The starting design was a 116-residue nanobody against the sporulation protein YabP from Eubacteriales.

Target sequence: MPQDKLNQMISHHLILQNREKLSVSGVEDVENFDDREIVIVTSHGKLTVTGSGLHMGRLSLDEGELAIEGIVDTLEYSADHDRRGFLSRLFG

Starting sequence: QVQLQESGGGLVQAGGSLRLSCVASGRTDSLDTMVWFRQAPGKERKFVAAIQPSGITYAESVKGRFTISRDNAKNTVHLQMNSLKPEDTAVYYCHSYDSLLRESYWGKGTQVTVSS

All structures and outcomes here were computed, not measured.

The nanobody lay across the target's strands, relying heavily on its framework. Its Phe47 touched target Val30, Leu59 and Leu61, while its Phe37, His95 and Trp106 met target Phe33. Binder Lys46 and Lys63 formed salt bridges with target Asp29 and Asp62. CDR2 ran beside target Gly57 and Leu59, and CDR3 reached target His55.

## Round 1: CDR2 and CDR3

The first variant had isoleucine in place of Gln52, threonine in place of Ser54, arginine in place of Ala59 and tryptophan in place of Tyr97. Gln52 had hydrogen-bonded to the target backbone at Gly57 and Leu59, and Tyr97 to target His55; the others made only glancing contact.

With these mutations, the binder was expected to bind more tightly, and it became the current lead. Ile52 lay against target Met56 and Arg58, Thr54 bonded to target Gly57's backbone, Arg59 paired with target Asp29, and Trp97 covered target Asp35, Gly53 and His55. Added burial and charge pairing may have outweighed a lost backbone bond to target Asn32.

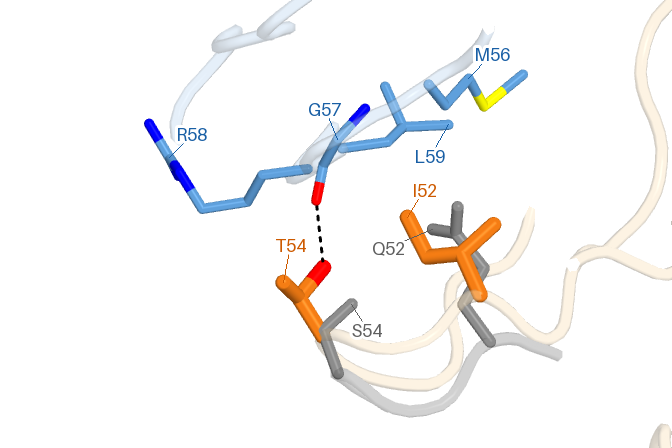
Isoleucine and threonine in place of Gln52 and Ser54 beside target Met56 to Leu59, with old side chains gray, new ones orange and target residues blue. Only one of the repeated predictions is pictured each time, with dashes for its possible hydrogen bonds; only those that persist from model to model count as bonds in the text.

## Round 2: Position 54

Serine went in place of Thr54, which bonded to target Gly57's backbone. This was a probable wash, so threonine stayed. Serine exchanged that bond for contact with target Arg58, apparently an even trade.

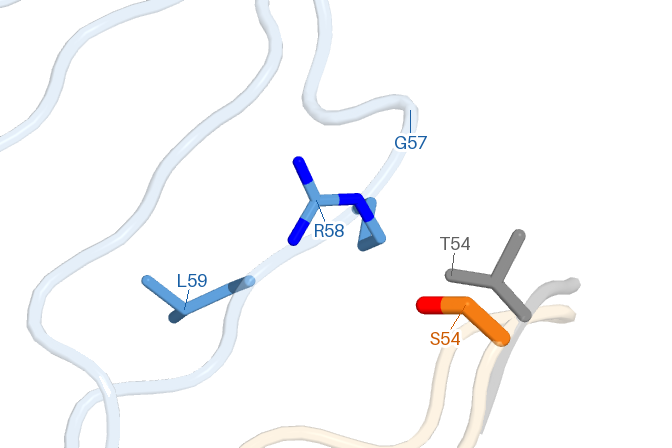
Serine in place of Thr54, beside target Gly57, Arg58 and Leu59.

## Round 3: Position 35

Leucine went in place of Val35, a CDR1 residue without steady target contact. Predicted affinity increased, and leucine was kept. It reached target Met56, probably filling a hydrophobic gap, while binder Phe37 swapped contact with target Asn32 for Val30.

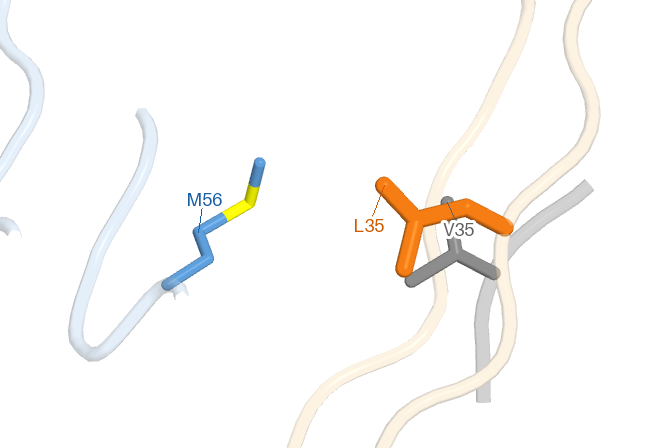
Leucine in place of Val35, beside target Met56.

## Round 4: CDR2 and CDR3

This round put serine in place of Thr57, alanine in place of Arg59, tyrosine in place of Trp97 and lysine in place of Arg102. Thr57 had touched target Leu59 and Leu61, Arg59 target Asp29, and Trp97 target Gly53 and His55; Arg102 only grazed the surface.

The binder was expected to bind about as tightly, and the current lead stood. The salt bridge and the Leu61 contact disappeared, but tyrosine hydrogen-bonded to target Gly53 and His55, so gains and losses may have cancelled.

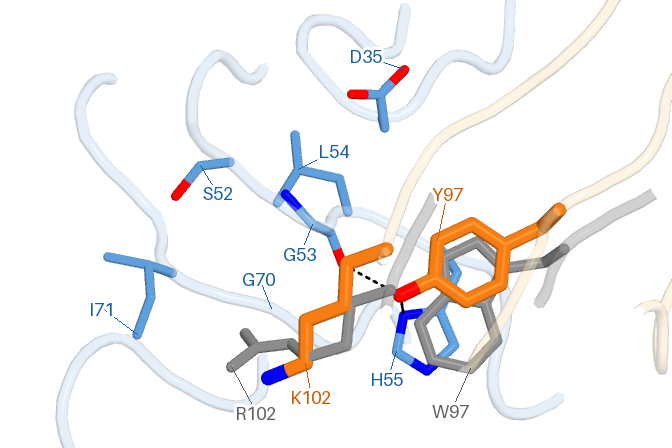
Tyrosine and lysine in place of Trp97 and Arg102, near target Asp35, Gly53 and His55.

## Round 5: Position 59

Lysine went in place of Arg59, the partner of target Asp29. The prediction was a wash, and arginine stayed. Lysine preserved the salt bridge, suggesting that either positive side chain served.

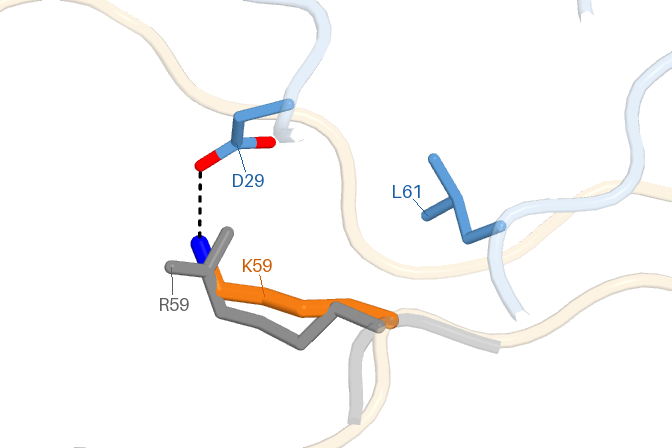
Lysine in place of Arg59, near target Asp29 and Leu61.

## Round 6: CDR2 and CDR3

The variant carried proline in place of Thr57, histidine in place of Arg59, isoleucine in place of Arg102 and glycine in place of Ser104. Thr57 and Ser104 had bonded to the target backbone at Leu59 and Asp35, and Arg59 to target Asp29; Arg102 was peripheral.

Predicted affinity decreased sharply, and the variant was dropped. No reliable pose emerged to explain why, though removing several polar anchors together was a plausible cause.

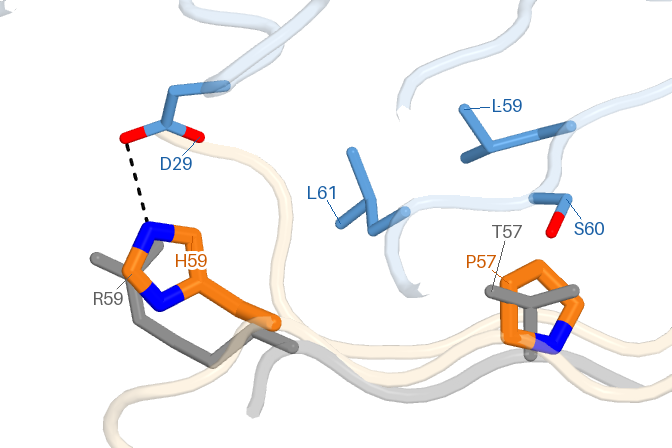
Proline and histidine in place of Thr57 and Arg59, with target Asp29, Leu59 and Leu61.

## Round 7: Position 35

Phenylalanine went in place of Leu35, which rested on target Met56. The binder was expected to bind less tightly, so leucine stayed. The ring met target Phe33 instead, and binder Phe37, Ile52 and Thr57 each lost an interaction. Its bulk probably disturbed the surrounding fit.

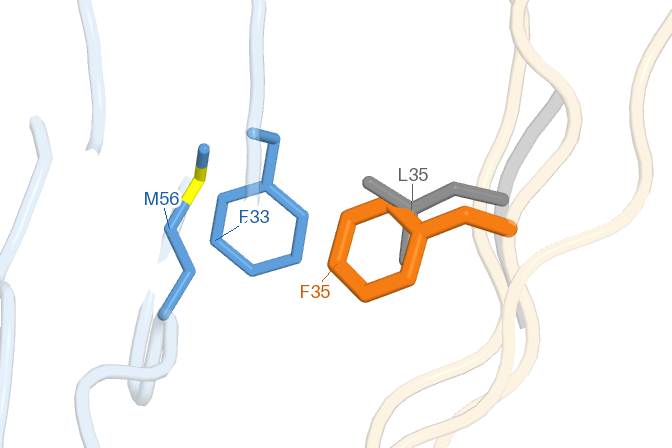
Phenylalanine in place of Leu35, near target Phe33 and Met56.

## Round 8: Position 57

Serine alone went in place of Thr57, which bonded to target Leu59's backbone and touched target Leu59 and Leu61. It was a probable improvement and joined the current lead. Serine kept both Leu59 interactions and lost the Leu61 contact, which did not explain the gain.

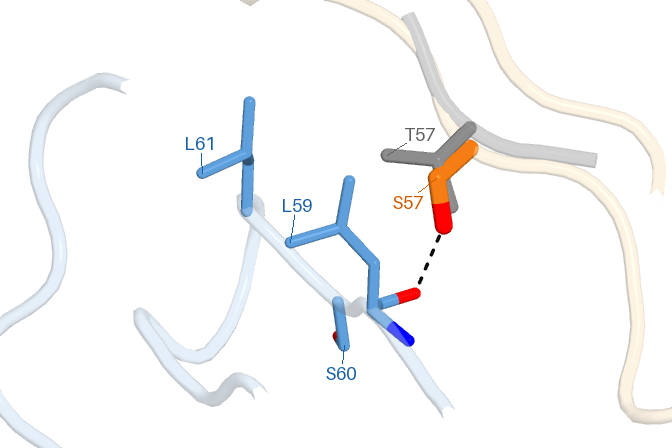
Serine in place of Thr57, beside target Leu59, Ser60 and Leu61.

## Round 9: CDR2 and CDR3

This round put valine in place of Ile52, arginine in place of Thr54, threonine in place of Trp97 and glutamate in place of Ser104. The first two had contacted target Met56 to Arg58, Trp97 target Gly53 and His55, and Ser104 target Asp34 and Asp35.

Computed affinity fell steeply, and nothing was kept. The binder could not be placed with confidence. Glutamate beside two aspartates and the missing aromatic ring were both suspects.

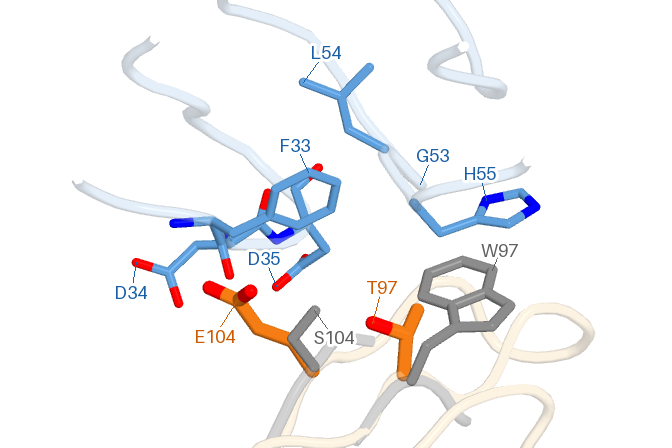
Glutamate and threonine in place of Ser104 and Trp97, overlaid on the earlier pose near target Asp34, Asp35 and His55.

## Round 10: Position 97

Leucine went in place of Trp97, which covered target Gly53 and His55. The binder was expected to bind far less tightly, so tryptophan stayed. Leucine touched target Phe33 instead, while binder Leu35 lost target Met56 and binder Phe37 lost target Phe33. A branched side chain apparently could not replace a broad, flat ring.

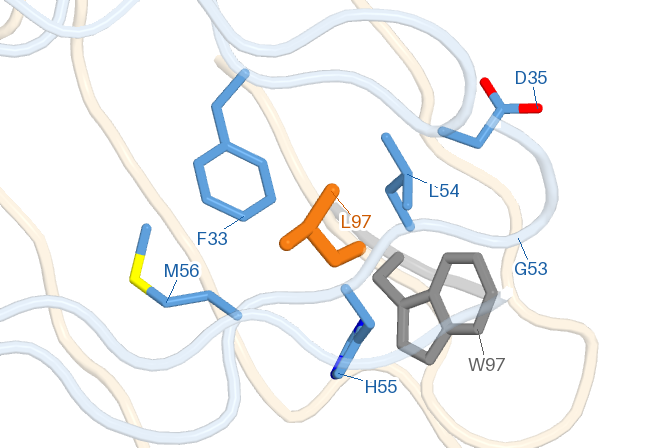
Leucine in place of Trp97, near target Phe33, Gly53 and His55.

## Round 11: All three CDRs

The variant had phenylalanine in place of Leu35, glycine in place of Ile52, alanine in place of Thr54 and glycine in place of Ser104. The first three had engaged target Met56 to Arg58, and Ser104 target Asp34 and Asp35.

This was a probable large impairment and was discarded. The pose shifted, neither glycine made steady contact, and alanine lacked the bond to target Gly57. Although Phe35 touched target Met56, trimming the other side chains likely removed too much support.

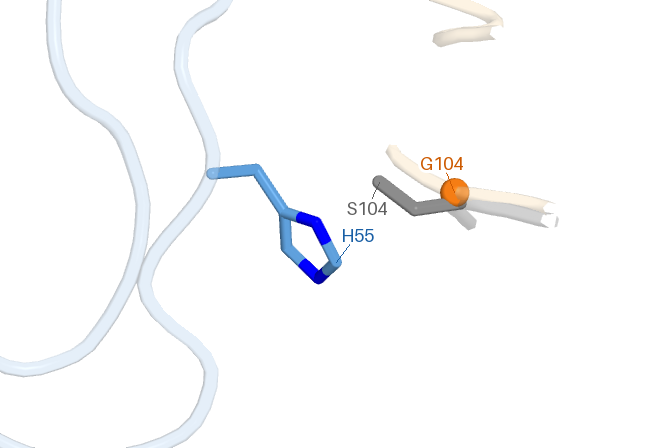
Glycine in place of Ser104, with target His55 and the old binder overlaid on the new pose.

## Round 12: Position 97

Histidine went in place of Trp97, the residue over target Gly53 and His55. Predicted affinity decreased greatly, and tryptophan remained. Histidine held target His55 but not Gly53, and binder Ser104 lost some contact with target Asp34 and Asp35. The smaller ring probably could not span a patch that tryptophan and tyrosine had both covered.

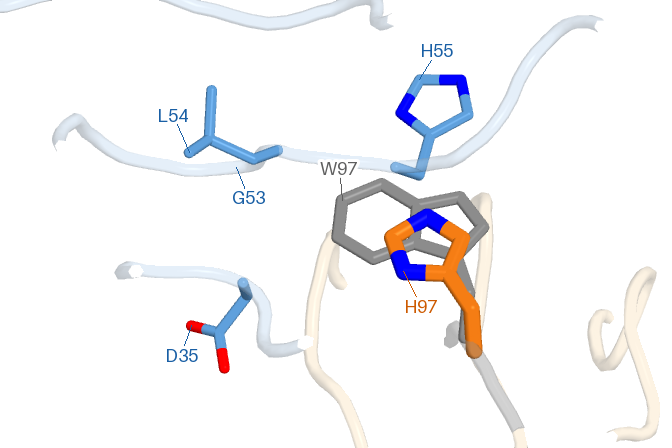
Histidine in place of Trp97, near target Asp35, Gly53 and His55.

## Round 13: All three CDRs

This round put alanine in place of Leu35, serine in place of Thr54, threonine in place of Tyr58 and glycine in place of Arg102. Leu35 had touched target Met56 and Thr54 target Gly57; the others only brushed the target.

The binder was expected to bind much less tightly and was set aside. Serine kept the backbone bond, but alanine fell short of target Met56 and binder Phe37 lost target Val30. Reopening that hydrophobic gap was a likely, though unisolated, cause.

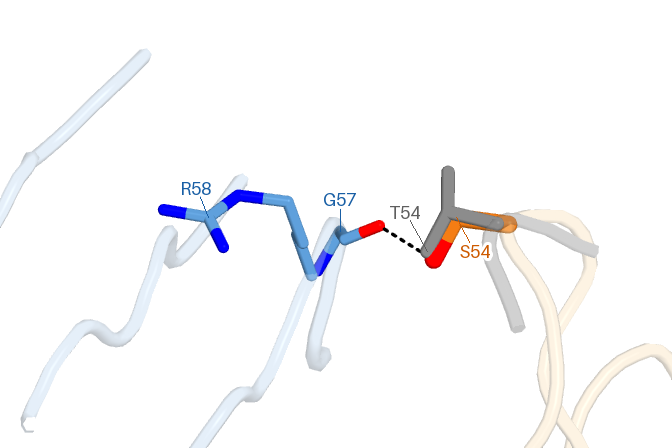
Serine in place of Thr54, beside target Gly57 and Arg58.

## Round 14: All three CDRs

The variant carried arginine in place of Thr33, phenylalanine in place of Tyr58, threonine in place of Leu101 and glutamine in place of Arg102. None of the old residues had more than faint target contact.

The set was a probable improvement and became the current lead. Arg33 lay against target His55 and bonded to target Met56's backbone, while Gln102 settled on target Gly53. Phe58 and Thr101 stayed peripheral. The new contacts may have outweighed binder Lys46 losing its salt bridge to target Glu31 and binder Ile52 leaving target Arg58.

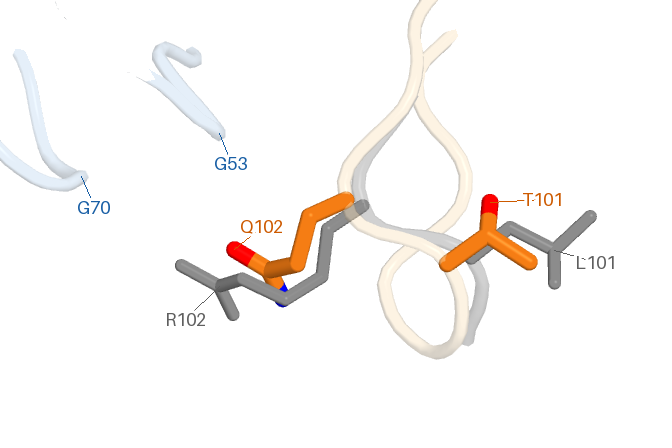
Glutamine and threonine in place of Arg102 and Leu101, near target Gly53 and Gly70.

## Round 15: CDR1 and CDR2

This round put histidine in place of Arg33, phenylalanine in place of Ile52, leucine in place of Thr54 and glutamine in place of Arg59. The old residues had held target His55 to Gly57, plus target Asp29.

Modelled affinity decreased sharply, and the current lead stood. Without a trustworthy pose, crowding and lost polar bonds remained only possible explanations.

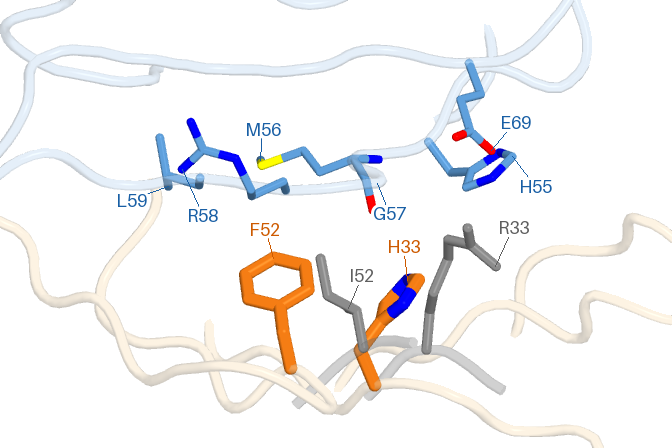
Phenylalanine and histidine in place of Ile52 and Arg33, with target His55 to Leu59.

## Round 16: Position 57

Aspartate went in place of Ser57, which bonded to target Leu59's backbone. The binder was expected to bind about as tightly, so serine stayed. Aspartate bonded to the target backbone at Ser60 and Leu61 instead, with any benefit perhaps offset by repulsion from target Asp62.

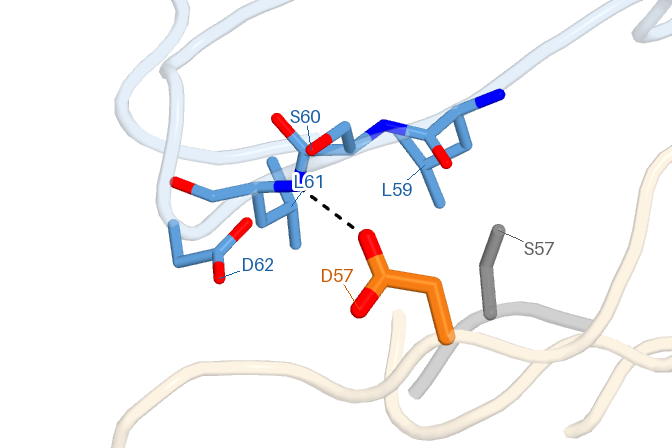
Aspartate in place of Ser57, beside target Leu59 to Asp62.

## What the predictions favor

The best design came from round 14 and was predicted to bind far better than the start. It combined Arg33, Leu35, Ile52, Thr54, Ser57, Phe58, Arg59, Trp97, Thr101 and Gln102 in a confidently modelled complex.

Final sequence: QVQLQESGGGLVQAGGSLRLSCVASGRTDSLDRMLWFRQAPGKERKFVAAIIPTGISFRESVKGRFTISRDNAKNTVHLQMNSLKPEDTAVYYCHSWDSLTQESYWGKGTQVTVSS

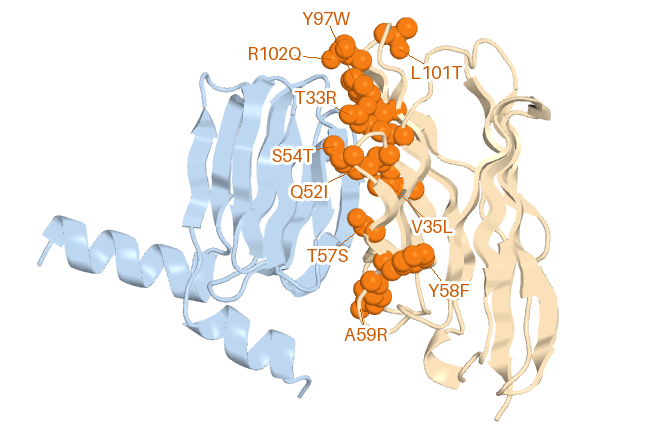
The final complex, with the target pale blue, the binder pale orange and side chains changed from the start as orange spheres.

The predictions favor a hydrophobic center: binder Phe37 and Phe47 against target Val30, Phe33, Leu59 and Leu61, and binder Leu35 and Ile52 on target Met56. Binder position 35 suits a medium aliphatic side chain, and 97 a large aromatic over target His55.

Around that center, they favor small hydrogen-bonding residues at binder positions 54 and 57 and a positive charge at 59 facing target Asp29. Binder Arg33 along the target backbone and Ser104 beside target Asp34 and Asp35 also look useful, though neither was tested alone. They argue against undersized residues or phenylalanine at binder position 35, leucine or histidine at 97, and removing several polar anchors at once.